Student: The target is a DUF6362 domain-containing protein from Pseudomonadota.

Target sequence: MTAEDLISRLEAAGATLLALPSHGYSTQLRTMKFDVVHTALEAYGWQSTMVRPAMPSAADISRMDEVFGWLTIIPETKYVLRRILGARALVHPITGRHLFPWRRIATMLGADHKSIQRWHTQGIELVLQGINERR

Starting antibody Fv, each chain numbered sequentially: VH: EVQLVESGGGLVQPGRSLRLSCTTSGFTFSKYGISWFRQAPGKGLEWVGFIRRKVLKSTAEYAAFVKGRFTISRDDSRSIAYLQMTSLKPEDTAVYYCSRDSRTDPDDEYWGQGTLVTVSS VL: DILMTQTPLSLSVTPGQPASISCKSSQSLDIIGIDTYLYWYLQKPGQSPQLLIYEVSIRASGVPERFSGSGSGTDFTLKIRRVEAEDVGVYYCMQDTLIPPTFGQGTKVEIK

In silico complex, binder last:
């Protein structure tokens, strides 16, 4: 798996999450692996009822669960990398825009946006290494 | 450095077809949407359409005035986007621009230099 | 389609003086849960358009601090605190909050 493939899967997972009804989140979606994306959604002010994309399939949801589970590969001591990857995964399911451009994440974290981009790359590399080691 | 270069413009008779290319370099093409704009001589800018990035299934959207006549496509392996124009009309005469679509990451939007399409007898 | 109306259509400015360009949309660009995708472009003579401002007020990379954007709802403004000779060209607003993306008519800025 390449970094590009992982980024694409994360964005698909984020779009799947945003397409779900807010009150329809399963108890499985309330696990620790979803914490960073739910925190980012709350900071953004996301309201799923404003735009109604097509309901995700069961297969879409299963892929989302797997991909967000990979974020736990990043150790707790580097939790900020999980936050960055989670926020960048949030892609609007209709418009295709990131809910969090690099500069918005930079403002949230009190860092410059080039640092956010470097940390995103580091987080992607850690997840890739962990995925490859599990094989 | 990010570059986009349009090519394929020229003089063409009404009713004929023309394919424009947007050749890109300096970025990971598959991560970005590509937008097409045009500007008739001495006039303002118009949006023609765009094609979404790979993760969004490379779907395209079009302005109403080109509906059914223009098709946008992309070849991620070659980092090229295409604008296929058919049933060309004199009012399609314009400089055509491609750009790296700001919907992906708005901080640095890049435009090509443009290619002139002239539709005339 | 959202009509974007710019005023003035032409502006002649003494170097070092402020300039202000208004852009008004035919309907509100404020949608809860979606950012306002209001853009400002500058097209210098003989050049491709270049992005100045995105999301109403955020300067694009490399854009001087003398440029600022503001507004909400239907009313948006580009301000140039002190116009310089390099600022001549045609300024366009564009909205991409609602499909299809639409441009204002342009405002030609000249030095005088």
């Amino acid at each position: 798996m390449t970094a590009e493939d992982l980024i694409s899967r994360l964005e698909a997972a984020g779009a799947t999450l945003l397409a779900l009804p807010s009150h329809g989140y399963s108890t499985q979606l309330r696990t620790m692996k979803f914490d960073v994306v739910h925190t980012a959604l709350e900071a953004y002010g996301w309201q799923s009822t404003m735009v109604r994309p097509a309901m995700p399939s069961a297969a879409d949801i299963s892929r989302m669960d797997e991909v967000f589970g990979w974020l736990t590969i990043i150790p707790e001591t580097k939790y900020v990398l999980r936050r960055i990857l989670g926020a960048r995964a949030l892609v609007h399911p209709i418009t295709g825009r990131h809910l969090f451009p690099w500069r918005r994440i930079a403002t949230m974290l009190g860092a410059d946006h080039k640092s956010i981009q470097r940390w995103h790359t580091q987080g992607i590399e850690l997840v890739l290494q962990g995925i490859n080691e599990r094989r | 450095e990010v570059q986009l270069v349009e090519s394929g413009g020229g003089l063409v008779q009404p009713g004929r077809s023309l394919r424009l290319s947007c050749t890109t370099s300096g970025f990971t093409f598959s991560k970005y949407g590509i937008s097409w704009f045009r500007q008739a001589p001495g006039k303002g800018l118009e949006w023609v359409g765009f094609i979404r990035r790979k993760v969004l299934k490379s779907t395209a959207e079009y302005a109403a005035f080109v509906k059914g006549r223009f098709t946008i496509s992309r070849d991620d392996s070659r980092s090229i986007a295409y604008l296929q124009m058919t049933s060309l009309k004199p009012e399609d005469t314009a400089v055509y621009y491609c750009s790296r679509d700001s919907r992906t990451d708005p901080d640095d939007e890049y435009w090509g230099q443009g290619t002139l399409v002239t539709v005339s007898s | 389609d959202i009509l974007m109306t710019q005023t003035p259509l032409s502006l002649s400015v003494t170097p070092g003086q402020p300039a202000s360009i208004s852009c008004k949309s035919s309907q509100s660009l404020d949608i809860i849960g979606i950012d306002t995708y209001l853009y400002w472009y500058l097209q210098k003579p003989g050049q491709s358009p270049q992005l100045l401002i995105y999301e109403v007020s955020i300067r694009a990379s490399g854009v001087p601090e003398r440029f600022s954007g503001s507004g909400s709802g239907t009313d948006f403004t580009l301000k140039i605190r002190r116009v310089e000779a390099e600022d001549v060209g045609v300024y366009y607003c564009m909205q991409d909050t609602l499909i299809p993306p639409t441009f204002g008519q342009g405002t030609k800025v000249e030095i005088k």

Tutor: The structures and binding outcomes here all come from computation, and none is an experimental measurement.

Student: The first step puts leucine in place of heavy Lys31, a CDR-H1 residue that only grazes the target's Glu4. What happens?

Tutor: The design is predicted to bind much more tightly and becomes the incumbent. Leucine settles against the target's Ile7, and this nonpolar helix surface probably suits it better than a charged side chain.

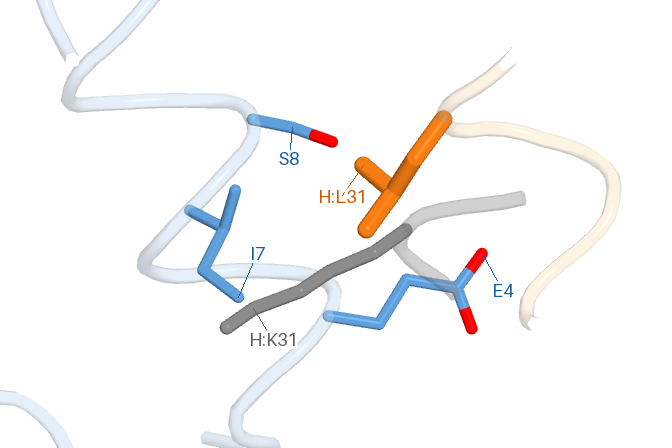
Leucine replacing heavy Lys31 near target Glu4, Ile7 and Ser8, with the old side chain gray, the new one orange and target residues blue. Throughout, dashed lines are the polar contacts of just the one model drawn; the text goes by what most predictions agree on, which may be fewer bonds.

Student: Next come glutamate in place of heavy Arg53 and tryptophan in place of light Tyr37. The arginine forms a salt bridge with target Glu11 and a hydrogen bond to the Gly96 backbone, while the tyrosine rests against target Arg97.

Tutor: The modelled interface deteriorates severely, so both are dropped. No reliable placement of the antibody emerges. Glutamate might repel Glu11, or tryptophan might crowd Arg97, but the effects cannot be separated.

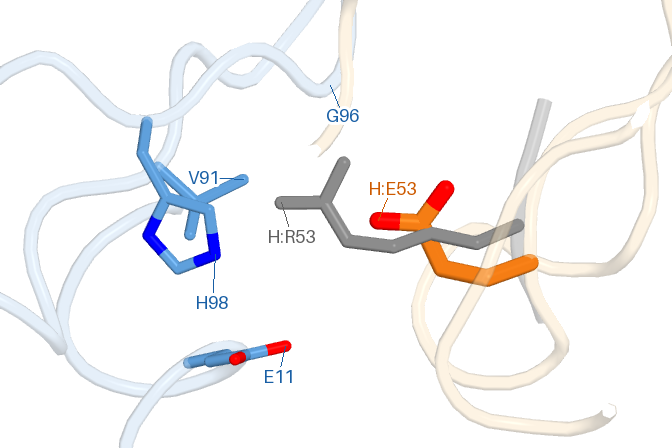
Glutamate replacing heavy Arg53, with target Glu11, Val91, Gly96 and His98.

Student: What about isoleucine in place of heavy Arg52, which brushes target Ile94 and Thr95, with phenylalanine in place of light Ile34, which has no stable contact?

Tutor: That pair is predicted to impair binding and is not kept. Isoleucine meets Thr95, and phenylalanine reaches target Ala40 and Tyr44. But the antibody shifts, and heavy Asp105 loses its salt bridge to target Arg88, among other rearrangements. The new contacts may not repay those losses.

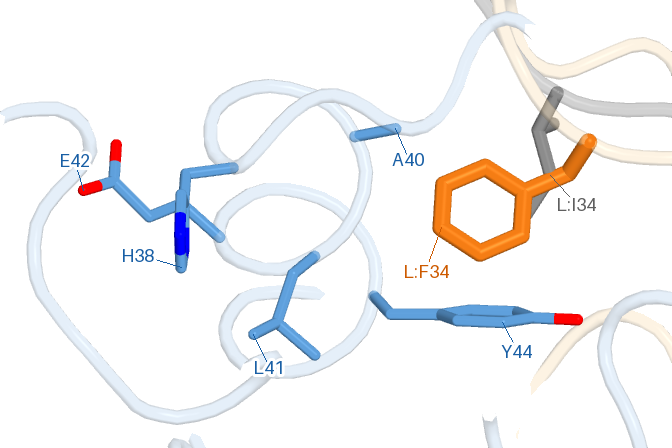
Phenylalanine replacing light Ile34, near target Ala40, Leu41 and Tyr44.

Student: And asparagine in place of heavy Thr28, which lies against target Glu4?

Tutor: It is expected to reduce affinity, so threonine stays. Asparagine still touches Glu4, and the contacts offer no clear explanation.

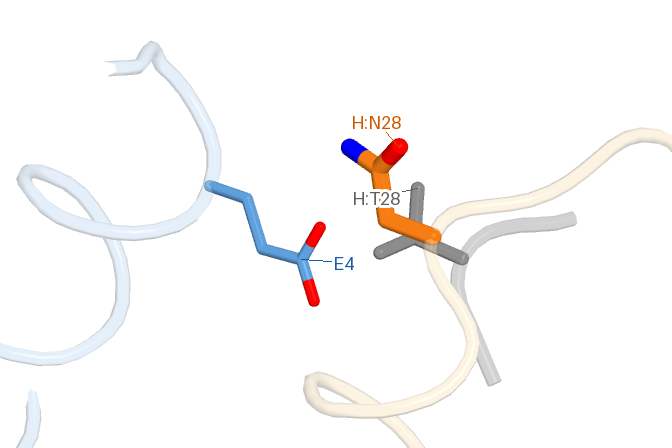
Asparagine replacing heavy Thr28 beside target Glu4.

Student: Light Ile32, in CDR-L1, has no lasting target contact in the incumbent. How does proline fare in its place?

Tutor: It is predicted to be tolerated, without a gain that would displace the incumbent. Proline makes no lasting contact either, and the loop apparently accepts its rigidity.

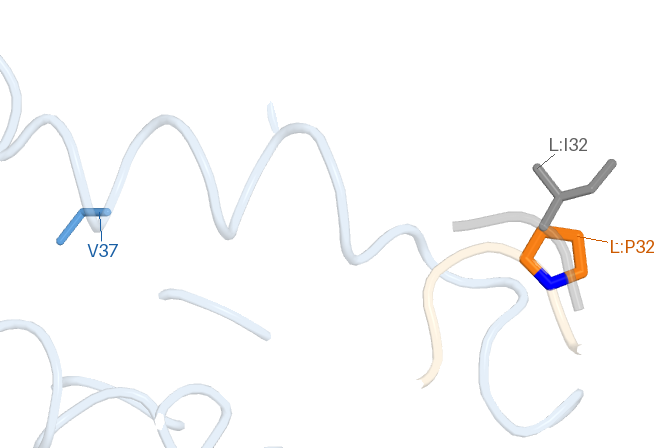
Proline replacing light Ile32, with target Val37.

Student: Now serine in place of heavy Asp105, and asparagine in place of light Ile31. The aspartate, in CDR-H3, pairs with target Arg88 and hydrogen-bonds to Trp102; the isoleucine has no consistent partner.

Tutor: This variant is predicted to bind more weakly and is set aside. Neither new residue holds on to the target. Losing the aspartate's charge pairing is a plausible cause, though the light chain change could contribute.

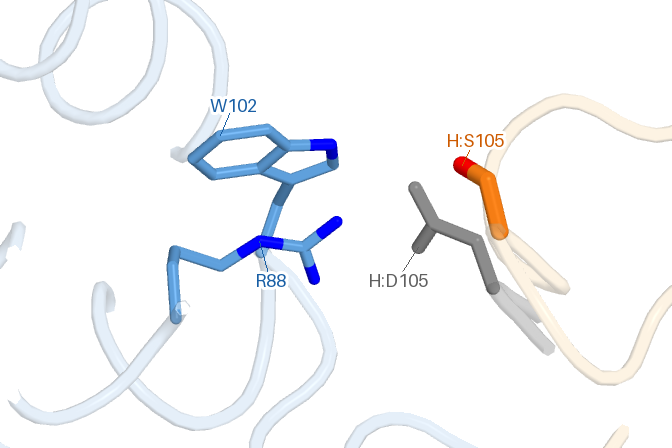
Serine replacing heavy Asp105, with target Arg88 and Trp102.

Student: Heavy Arg103 lies against target Arg97, positive charge beside positive charge. What does proline do in its place?

Tutor: It is predicted to be highly damaging, so arginine remains. Proline still touches Arg97, but the antibody moves, and heavy Asp105 now bonds to the backbone of target Trp102 instead of its side chain. Proline may distort CDR-H3. Arginines can also stack their flat ends despite their charges, so the original pairing may be useful.

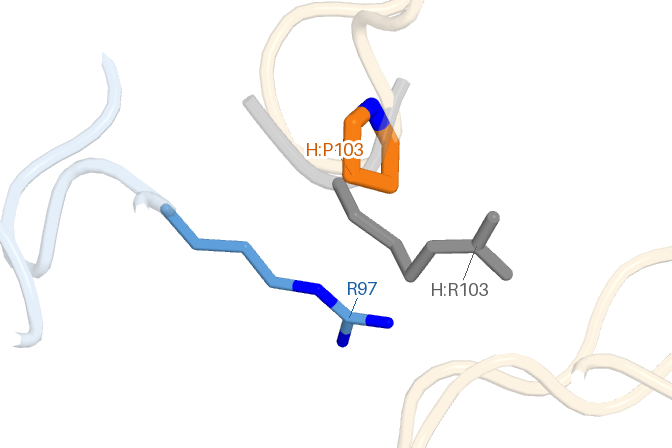
Proline replacing heavy Arg103 next to target Arg97.

Student: Take leucine in place of both light Tyr54 and light Ser61. The framework tyrosine skims target Arg103, and the CDR-L2 serine skims that residue and His113.

Tutor: Predicted binding is about the same, and the incumbent stands. Leu54 has no firm contact, while Leu61 leans on His113. These positions seem peripheral, although opposing effects could cancel.

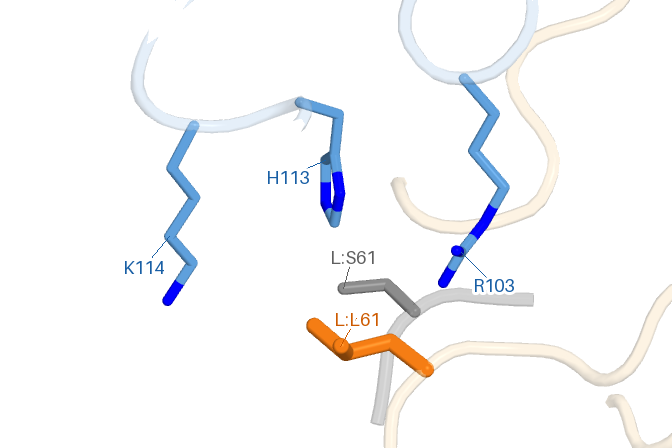
Leucine replacing light Ser61, near target Arg103, His113 and Lys114.

Student: What of asparagine in place of light Thr97, a CDR-L3 residue with no persistent target contact?

Tutor: The modelled interface is essentially unchanged, and the change is not adopted. Asparagine finds no partner either, which probably explains the indifference.

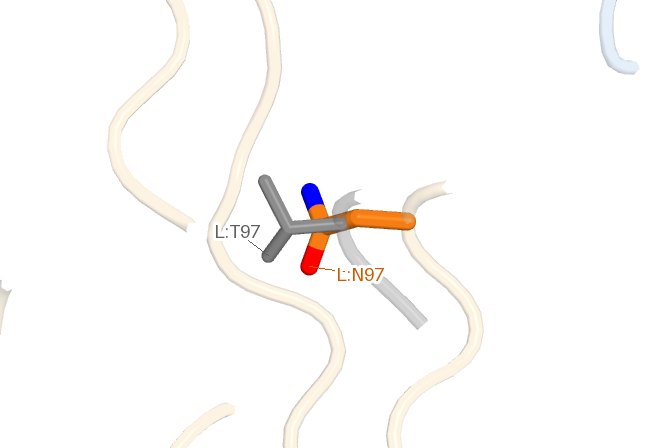
Asparagine replacing light Thr97, with no target residue near enough to draw.

Student: Then there is aspartate in place of heavy Arg103, the neighbor of target Arg97, with isoleucine in place of heavy Asp107. Asp107 forms a salt bridge with the target's own Arg103 and bonds to the target backbone there and at Trp102.

Tutor: Together they are expected to reduce affinity sharply, and both are discarded. The prediction gives no trustworthy arrangement of the complex. An acid facing Arg97 looks attractive, but aspartate lacks arginine's long stacking surface, and isoleucine cannot reproduce Asp107's polar bonds. Either loss could be responsible.

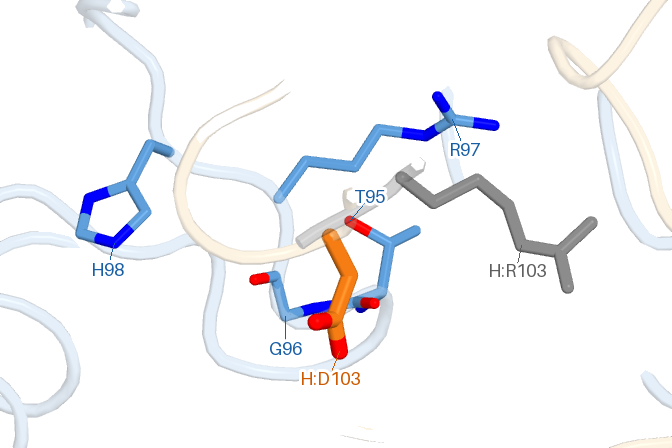
Aspartate replacing heavy Arg103, laid onto the earlier design's pose, with target Thr95, Gly96, Arg97 and His98.

Student: How about isoleucine in place of heavy Thr28, against target Glu4, plus asparagine in place of heavy Val55, against target Ala12?

Tutor: The pair is predicted to be tolerated, no more, so the incumbent holds. Isoleucine keeps the Glu4 contact, and asparagine hydrogen-bonds to target Glu11 and the Ser8 backbone. The antibody shifts, and heavy Leu56 leaves target Gly96. The new bonds may merely offset the cost of taking polar groups out of water.

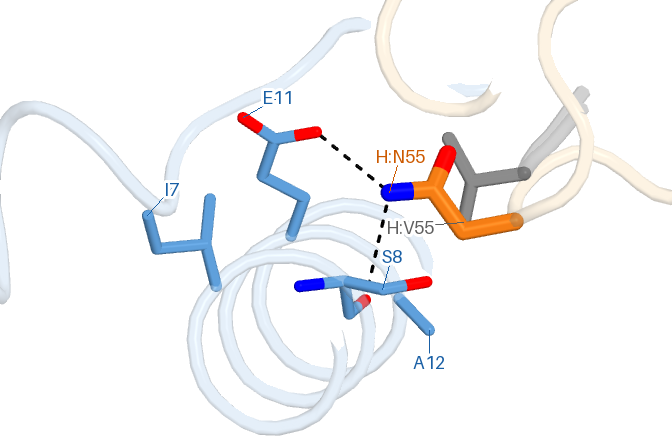
Asparagine replacing heavy Val55, with target Ile7, Ser8, Glu11 and Ala12.

Student: Suppose valine goes in place of light Ile32, which has no regular contact, and arginine in place of light Tyr37, which sits against target Arg97.

Tutor: Much weaker binding is predicted, and neither is retained. Valine stays unengaged, while the new arginine brings its positive charge up to Arg97. The antibody shifts, and light Tyr39 loses its hydrogen bond to that residue. Since position 32 accepts proline, the arginine is the likelier culprit, perhaps because heavy Arg103 already supplies positive charge there.

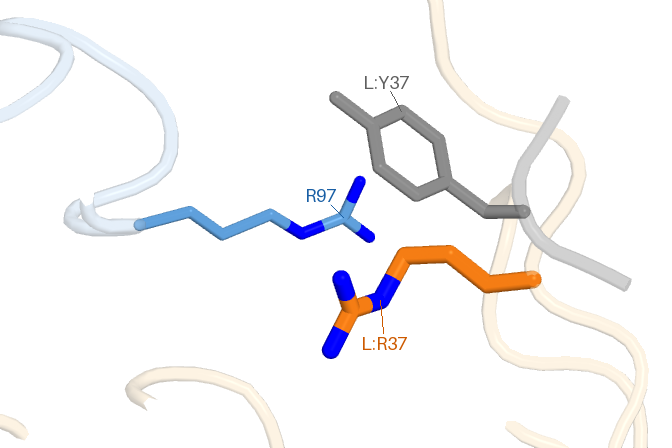
Arginine replacing light Tyr37 beside target Arg97.

Student: What follows from alanine in place of heavy Val55, which contacts target Ala12, and phenylalanine in place of light Ile58, which has no settled contact?

Tutor: The modelled interface improves greatly, and this becomes the incumbent, with both changes. Alanine fits against target Ser8, Glu11 and Ala12, while phenylalanine remains without a partner. As the antibody shifts, heavy Leu31 gains target Glu4 and Ser8, heavy Leu56 trades Gly96 for Val91, and light Glu55 loses its salt bridge to target Arg104. A smaller side chain may let the helix sit closer, but alanine's effect is not isolated.

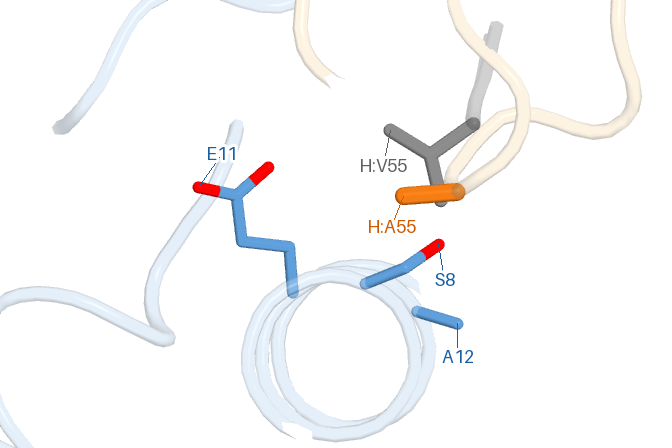
Alanine replacing heavy Val55, with target Ser8, Glu11 and Ala12.

Student: And glutamine in place of heavy Arg53, which still bonds to target Glu11 and the Gly96 backbone?

Tutor: Expected affinity hardly moves, so arginine is kept. Glutamine gives up the salt bridge but preserves the backbone bond. Elsewhere, heavy Lys57 parts from target Asp60, while light Glu55 regains Arg104. Position 53 therefore seems able to do without a positive charge. Donating a hydrogen bond may matter more, and the earlier glutamate cannot do that.

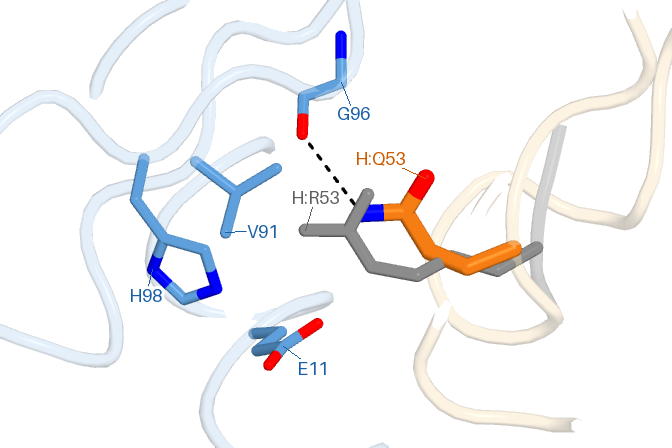
Glutamine replacing heavy Arg53, with target Glu11, Val91, Gly96 and His98.

Student: What about glutamate in place of heavy Ser30, which hydrogen-bonds to target Glu4?

Tutor: It is predicted to be neutral and is not carried forward. The hydrogen bond disappears, and glutamate lies near the similarly charged Asp5 of the target. Water may soften the repulsion at this spot.

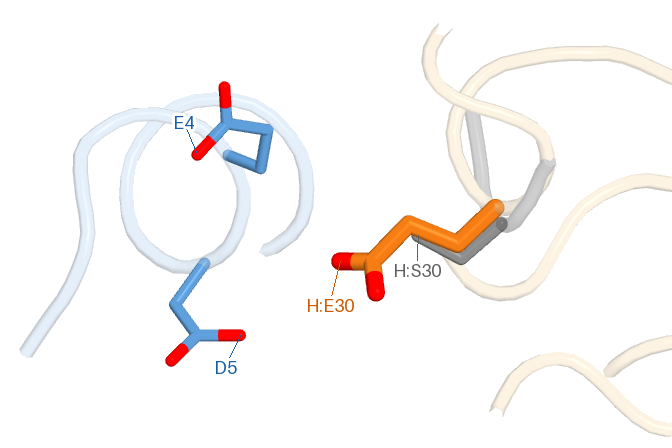
Glutamate replacing heavy Ser30, near target Glu4 and Asp5.

Student: Which design is best overall?

Tutor: The one with heavy Leu31, heavy Ala55 and light Phe58. It is predicted to bind far more tightly than the start, with a confidently modelled interface.

Its sequence: VH: EVQLVESGGGLVQPGRSLRLSCTTSGFTFSLYGISWFRQAPGKGLEWVGFIRRKALKSTAEYAAFVKGRFTISRDDSRSIAYLQMTSLKPEDTAVYYCSRDSRTDPDDEYWGQGTLVTVSS VL: DILMTQTPLSLSVTPGQPASISCKSSQSLDIIGIDTYLYWYLQKPGQSPQLLIYEVSFRASGVPERFSGSGSGTDFTLKIRRVEAEDVGVYYCMQDTLIPPTFGQGTKVEIK

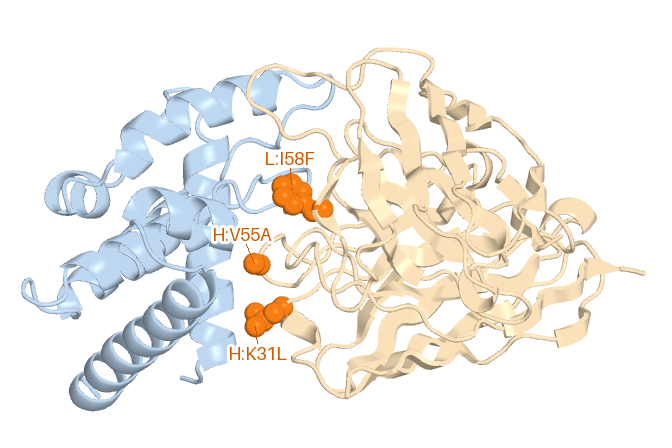
The final complex, with the target pale blue, the binder pale orange and the side chains that differ from the start as orange spheres.

Student: So what does this target want from a binder?

Tutor: Along its helix from Glu4 to Ala12, the predictions favor close nonpolar contact: leucine at heavy 31 and probably a small residue at heavy 55, whose gain comes together with light Phe58. At heavy 28, threonine is preferred to asparagine.

On the target loop from Val91 to Arg97, heavy Leu56 covers Val91 and Pro93, while heavy Arg52, Arg53 and Arg103 bond to the backbone. Glutamine also serves at 53. Light Tyr37, Tyr39 and Asp96 join heavy Arg103 around Arg97, supplying an aromatic face, hydrogen bonding and a countercharge. Further salt bridges link light Asp35 to target Arg104 and heavy Lys57 to target Asp60.

The predictions argue against proline at heavy 103. Less certainly, because these come as paired changes, they disfavor an acid at heavy 53 or 103, arginine or tryptophan at light 37, and removing the aspartates at heavy 105 and 107, although neither aspartate shows a steady contact in the final model.